A tryptophan on a loop is the landmark of this site on the arsenate reductase ArsC from a Chloroflexota bacterium. Beside it, a strand and a helix offer a patch of hydrophobic side chains, bordered by arginines and acidic residues. The binder is a helical miniprotein of 87 residues. None of these designs has been made or tested, so every structure and binding effect here is a prediction.

Target sequence: MPSEPAVPNPIRVLFVCTGNSARSIMAETLLRQRGGPAFEAHSAGTDPRGINPLTLRVLAEAGLPAEGLRSKFVAEFLNEPWDYVVTVCDRARNACPVFPGSHASLHWGYEDPAEAVGTKAERLAVFRRVLTQISERIGLFVPVAQRAAAERMAAGHAAAGS

Starting binder: MSERLRGYGLRELFRLIEGKVSPAFLRLFEEQLEELLRKASKKETRRAIARAVRRTMRAFRRAKRMSEKLLVLIQFLAEVMRIIRNQ

In silico complex, binder last:
């Protein structure tokens, strides 16, 4: 069996929310799909609560894989280097621990779809809307992050030639 | 460009970034911003957005690498969304 070629220096992105049950799970899955092997996407919570069933439903509706998704505590990721740490809800912005190293800290606050009221159909519509909003932001983010990585490689070459 | 994208000082922002960002990026940025601005209703919300536009232009000028300039624009969309959520 031929081995897969390694993707050198994937762009490592951690999405953080409070529960790690909807928004950050959506972001992880969307970046993994849209960014492909150039990205290493993960998500975590400051108070993880398990994945919301409606999250899994809207991911399935959108054809996004859910294998291996789990709700994880942010402390699992503190001793790893990151290129980006992205808080996706307002509460996580204030509760997210300081990560060591050189990374960009971003805040992309979205409404909490789990707080939606109404029928199941109405609540599901909120999950779909939030998924769309995150998908749109990821579509702008992927090429920007790839450009940043290319710029770092170019700067590294210049410094090494001295 | 729609009438919404002419207020808030956005004409100046678009003048600043035109020719520096790809047409594809610019189109998506405009589309997402238009969608957000449709939801701005209160006077204080509109004032907060105008302040965010000015901060964004300053940050865009100060950023040295193009990837940093583009990230400033993405962060601006996130800030507008936050302002509208809190109105």
């Amino acid at each position: 069996m031929p081995s897969e070629p390694a993707v050198p220096n994937p762009i490592r992105v951690l999405f953080v929310c409070t529960g790690n049950s909807a928004r950050s799970i959506m972001a992880e899955t969307l970046l993994r799909q849209r960014g492909g092997p150039a990205f290493e996407a993960h998500s975590a919570g400051t108070d993880p609560r398990g994945i919301n069933p409606l999250t899994l439903r809207v991911l399935a509706e959108a054809g996004l894989p859910a294998e291996g998704l789990r709700s994880k505590f942010v402390a699992e990721f503190l001793n790893e280097p990151w290129d980006y740490v992205v808080t996706v809800c307002d509460r996580a912005r204030n509760a997210c621990p300081v990560f060591p190293g050189s990374h960009a800290s971003l805040h992309w606050g979205y409404e909490d779809p789990a707080e939606a009221v109404g029928t199941k159909a109405e609540r599901l519509a909120v999950f779909r809307r939030v998924l769309t909003q995150i998908s749109e932001r990821i579509g702008l983010f992927v090429p920007v992050a790839q450009r940043a990585a290319a710029e770092r490689m170019a700067a590294g070459h210049a410094a090494a030639g001295s | 460009m729609s009438e919404r994208l002419r207020g808030y000082g956005l004409r100046e922002l678009f003048r600043l970034i035109e020719g520096k960002v790809s047409p594809a990026f610019l189109r998506l940025f405009e589309e997402q911003l238009e969608e957000l601005l449709r939801k701005a209703s209160k006077k204080e919300t509109r004032r907060a957005i105008a302040r965010a536009v000015r901060r964004t232009m300053r940050a865009f000028r100060r950023a040295k690498r193009m990837s940093e300039k583009l990230l400033v624009l993405i962060q601006f969309l996130a800030e507008v969304m936050r302002i509208i959520r809190n109105q």

The binder's fourth helix supplies most of the starting interface, running from Met66 and Ser67, near the target's Arg147, past the target's Trp108 to Arg85, which pairs with the target's Asp90. Its second helix leans on the target's Leu140. Each mutant is built on the best design so far and compared with it.

## Methionine 81 to arginine

Changing methionine 81 to arginine is favorable for predicted binding. Near the end of the fourth helix, Met81 rests against the target's Tyr110 and Gln133. Arginine is long enough to keep that packing, and its polar tip adds a hydrogen bond to Gln133. This may outweigh two apparent costs: the new charge sits near the target's Arg137, and the binder's Arg82 loses a hydrogen bond to the backbone of the target's His107. Arg81 is carried forward.

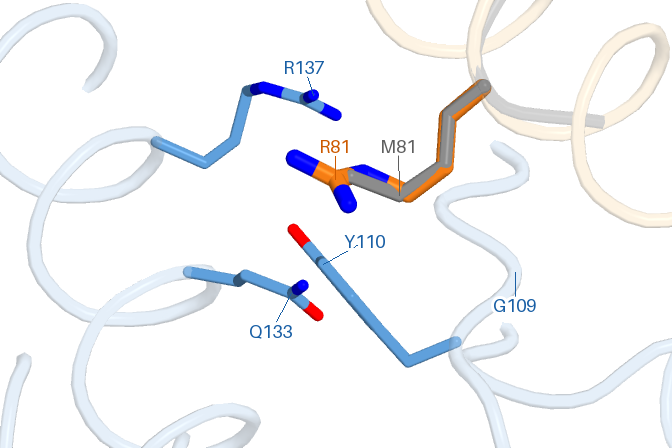
Methionine 81 to arginine, with the old side chain in gray, the new one in orange, and the target's Tyr110, Gln133 and Arg137 in blue. Dashes in these pictures mark polar contacts in a single prediction; some don't hold up in repeat predictions, and the text doesn't count them.

## Leucine 70 to glutamine

Leucine 70 to glutamine is worth a look, because it sharply impairs predicted binding. Leu70, early in the fourth helix, lies against the target's Val144. With glutamine, the binder has no reliable placement on the target. A neutral amide may give up hydrophobic contact while offering too little in return. Leucine stays.

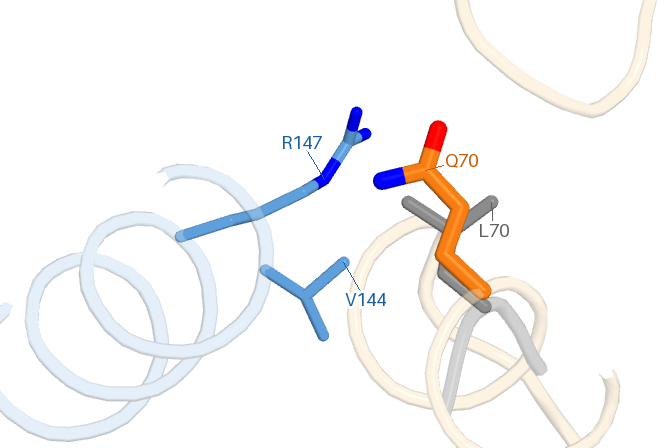
Leucine 70 to glutamine, overlaid on the earlier pose beside the target's Val144 and Arg147.

## Arginine 81 to isoleucine

For arginine 81 to isoleucine, the computed effect on binding is strongly unfavorable. Arg81 touches the target's Tyr110 and hydrogen-bonds to Gln133, whereas the mutant cannot be positioned with confidence. Methionine manages without that bond, so shape is a likelier explanation: methionine and arginine are long and flexible, while isoleucine is short and branches next to the backbone. Arginine is kept.

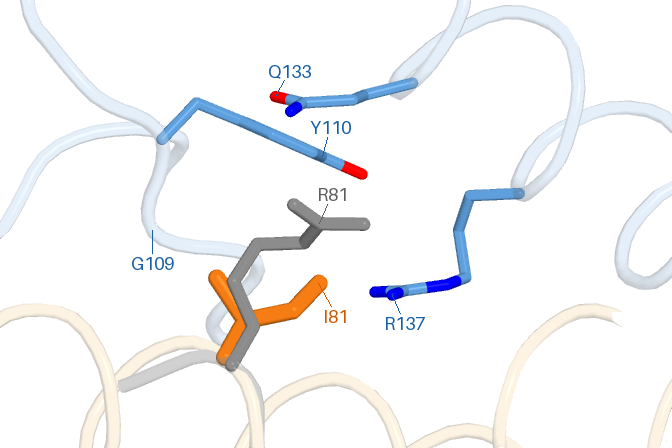
Arginine 81 to isoleucine, overlaid on the earlier pose near the target's Tyr110, Gln133 and Arg137.

## Leucine 70 to glutamate

Consider leucine 70 to glutamate, which improves modelled binding. Glu70 preserves leucine's contact with the target's Val144 and also reaches Arg147, forming a salt bridge. Glutamine has nearly the same shape and fares much worse, which points to the negative charge as the useful feature. Glu70 joins Arg81 in the best design so far.

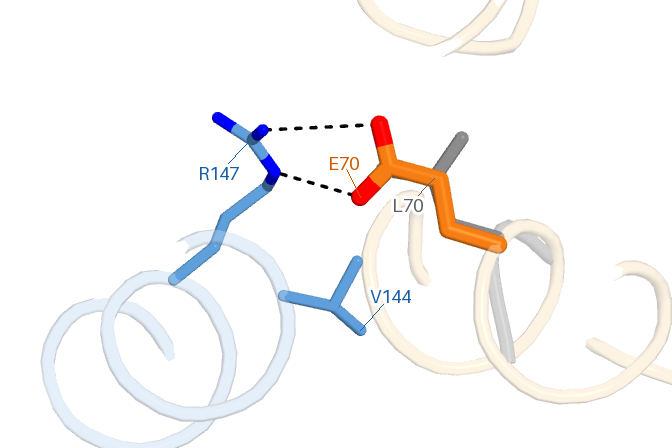
Leucine 70 to glutamate, with the target's Val144 and Arg147.

## Leucine 71 to arginine

In this model, leucine 71 to arginine appears to leave the binder far worse at binding the target. Leu71, on the fourth helix, meets the target's Leu106 on the strand. With arginine, no dependable complex emerges, plausibly because a long, charged side chain is costly to accommodate against a hydrophobic surface. The edit is dropped.

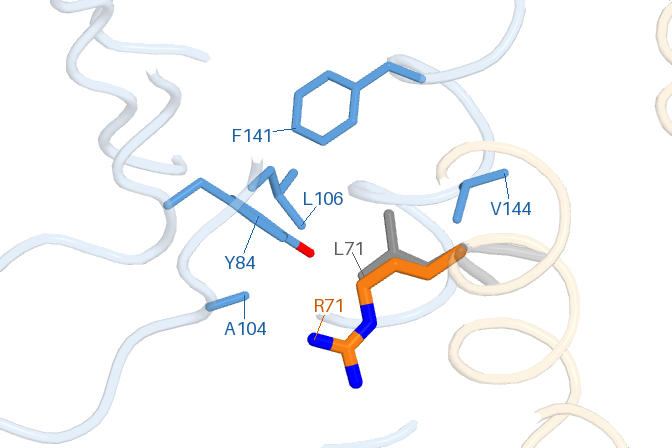
Leucine 71 to arginine, overlaid on the earlier pose among the target's Tyr84, Leu106, Phe141 and Val144.

## Glutamine 32 to threonine

Glutamine 32 to threonine amounts to a large predicted setback. From the second helix, Gln32 lies against the target's Glu136 and Leu140 and hydrogen-bonds to the backbone of Glu136. Threonine only grazes Leu140. It can form hydrogen bonds too, but seems too short to make this one. Glutamine remains.

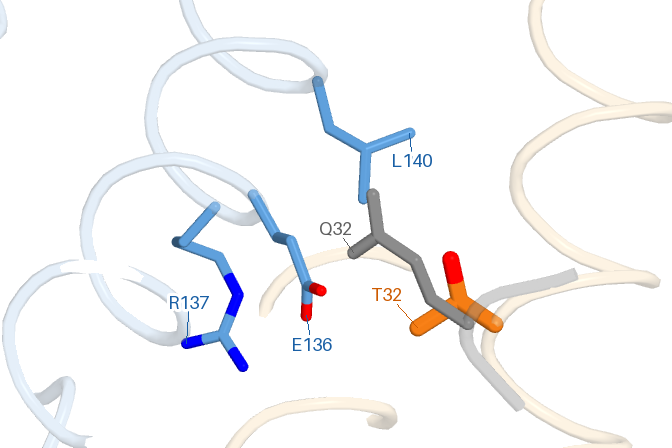
Glutamine 32 to threonine, with the target's Glu136, Arg137 and Leu140.

## Glutamine 75 to histidine

Swapping glutamine 75 to histidine is highly unfavorable in the prediction. Midway along the fourth helix, Gln75 touches the target's Leu106 and hydrogen-bonds to Trp108. Histidine holds no consistent contact with the target. Its neighbors change too: the binder's Leu71 trades Leu106 for Val144, and its Ile74 loses the target's Phe141. A rigid ring probably cannot place its polar atoms where the flexible amide does. The design keeps Gln75.

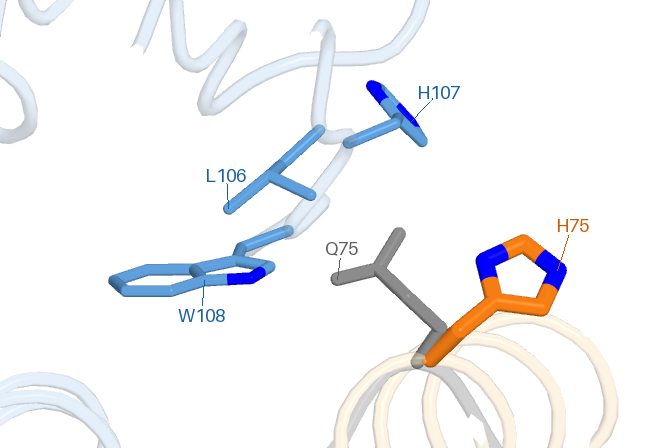
Glutamine 75 to histidine, with the target's Leu106, His107 and Trp108.

## Glutamate 70 to phenylalanine

Glutamate 70 to phenylalanine deserves a look, because it greatly weakens computed binding. The ring still touches the target's Val144 and Arg147, but the salt bridge is gone, and farther along the helix the binder's Arg85 loses contact with the target's Tyr110. Losing the charge probably matters, though uncharged leucine is workable here, so the ring's bulk may also contribute. Glutamate stays.

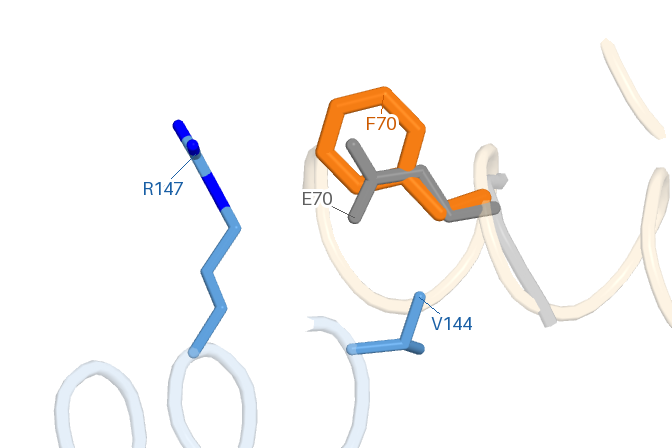
Glutamate 70 to phenylalanine, with the target's Val144 and Arg147.

## Leucine 71 to valine

With leucine 71 to valine, the expected effect on binding is very unfavorable. Leucine reaches the target's Leu106, while the valine mutant has no trustworthy pose. Valine is shorter and less comfortable in a helix. Taken with the arginine result, this suggests that the position needs both hydrophobic character and leucine's reach. Leu71 is retained.

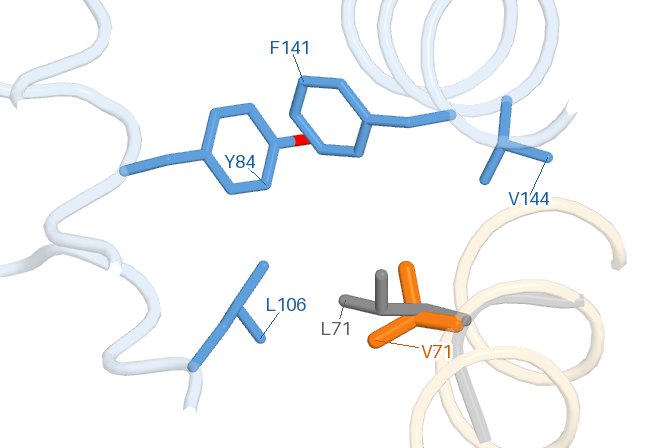
Leucine 71 to valine, overlaid on the earlier pose among the target's Tyr84, Leu106, Phe141 and Val144.

## Methionine 66 to asparagine

Take methionine 66 to asparagine, which makes predicted binding much worse. At the start of the fourth helix, Met66 lies against the target's Arg147. The mutant's placement is uncertain, leaving no new contacts to inspect. A short, polar side chain may be a poor substitute for methionine alongside an arginine, whose stem is largely nonpolar. Methionine is kept.

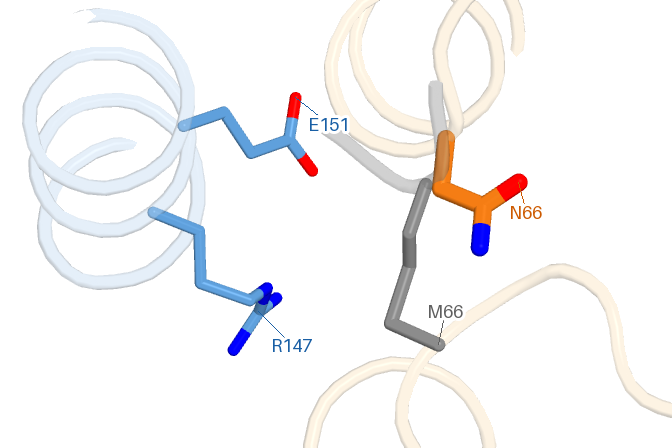
Methionine 66 to asparagine, overlaid on the earlier pose beside the target's Arg147 and Glu151.

## Serine 67 to asparagine

As modelled, serine 67 to asparagine appears to make the design a much poorer binder. Ser67 nestles against the target's Arg147 and Ala148 and hydrogen-bonds to Glu151 through both its backbone and its side chain. With asparagine, the model cannot settle on a complex. Such a close approach may leave no room for a larger group, even a polar one. Serine remains.

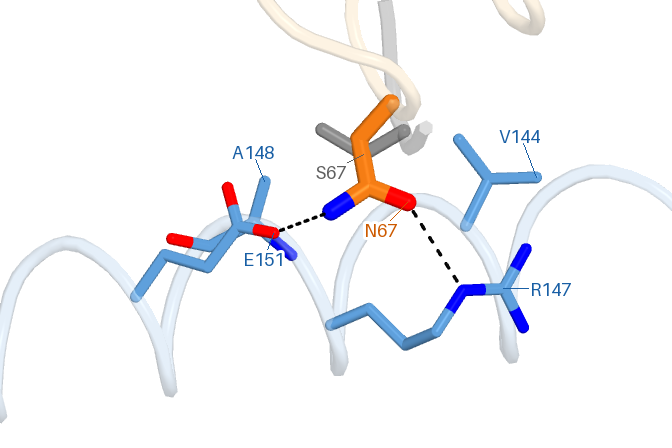
Serine 67 to asparagine, overlaid on the earlier pose near the target's Arg147, Ala148 and Glu151.

## Glutamine 75 to leucine

The verdict on glutamine 75 to leucine is a major computed setback. Leucine might suit the target's Leu106, but it cannot reproduce glutamine's hydrogen bond to Trp108, and the mutant finds no convincing position. Since histidine also fares badly, this spot seems to need a polar group with the right reach and geometry. The edit is discarded.

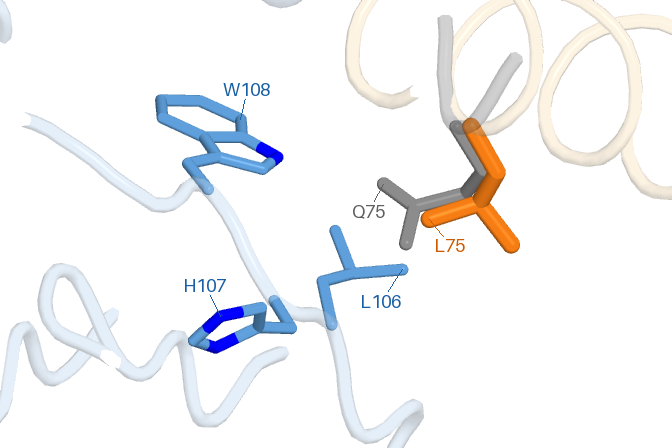
Glutamine 75 to leucine, overlaid on the earlier pose beside the target's Leu106, His107 and Trp108.

## Glutamate 70 to arginine

Glutamate 70 to arginine is strongly unfavorable for modelled binding. The contacts with the target's Val144 and Arg147 vanish, and the binder adopts a different pose, in which Arg70 forms a salt bridge with the target's Asp47. Repulsion from Arg147 probably disfavors the original arrangement, and the new charge pair does not rescue the design. Glu70 stays.

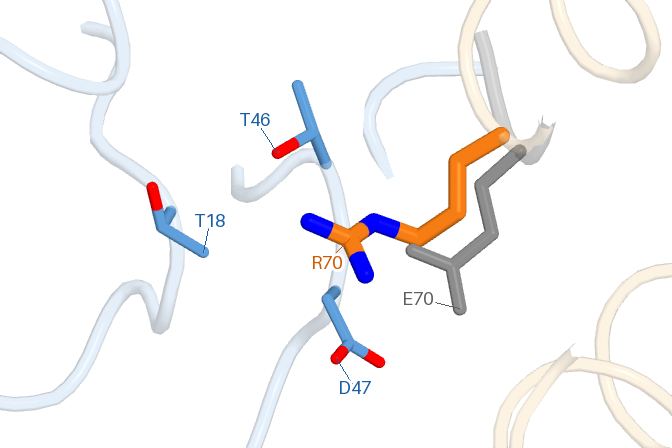
Glutamate 70 to arginine, with the old binder overlaid on the new pose near the target's Thr18, Thr46 and Asp47.

## Isoleucine 74 to valine

Isoleucine 74 to valine is worth examining, because it hardly moves predicted binding. From the middle of the fourth helix, Ile74 touches the target's Trp108, Leu140, Phe141 and Val144. The smaller valine keeps only Trp108, while the binder's Leu71 picks up Val144. That may partly compensate, but the contacts do not fully explain why trimming so central a residue costs so little. With no clear gain, isoleucine is kept.

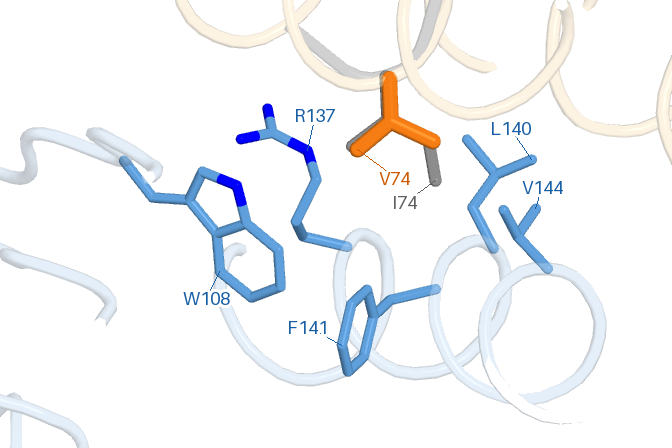
Isoleucine 74 to valine, with the target's Trp108, Leu140, Phe141 and Val144.

## Serine 22 to aspartate

Consider serine 22 to aspartate, which strengthens predicted binding. Ser22, in the loop before the second helix, only brushes the target's Arg147, whereas aspartate rests against it. No salt bridge appears, but a negative charge near this arginine is plausibly helpful, as at position 70. Asp22 is carried forward.

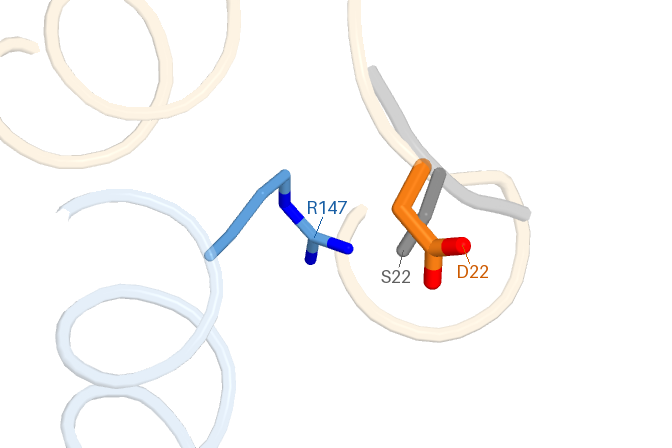
Serine 22 to aspartate, with the target's Arg147.

## The best design

The best design overall combines serine 22 to aspartate, leucine 70 to glutamate and methionine 81 to arginine. It is predicted to bind far better than the starting design, with a confidently modelled interface. Arg81 still lies against the target's Tyr110 and Gln133, although its hydrogen bond to Gln133 is absent from this structure.

Final binder: MSERLRGYGLRELFRLIEGKVDPAFLRLFEEQLEELLRKASKKETRRAIARAVRRTMRAFRRAKRMSEKELVLIQFLAEVRRIIRNQ

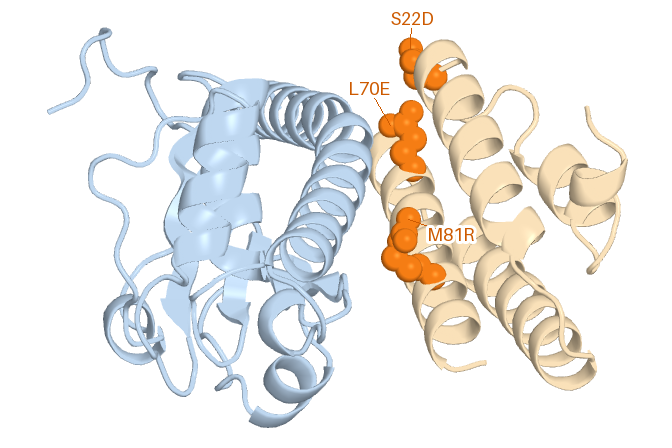
The whole final complex, with the target in pale blue, the binder in pale orange, and the side chains that differ from the start as orange spheres.

## What this target wants

The predictions favor a hydrophobic center. The binder's Leu71 meets the target's Leu106, and isoleucine or valine at position 74 meets Trp108. The binder's Phe25, Leu28 and Ala78 extend this surface, though they are never varied.

Around that center, the favored polar side chains have particular lengths: glutamine at 32 for the backbone of the target's Glu136, glutamine at 75 for Trp108, and a small serine at 67 for Glu151. Near the target's Arg147, the predictions favor acidic residues at binder positions 22 and 70, alongside Met66. At the other end, position 81 does best with a long, flexible arginine against the target's Tyr110 and Gln133.

The models argue against a positive charge, an aromatic ring or a neutral amide at 70, against shorter side chains at 32, 66, 71 and 81, and against a charge at 71, a larger residue at 67, or histidine or leucine at 75.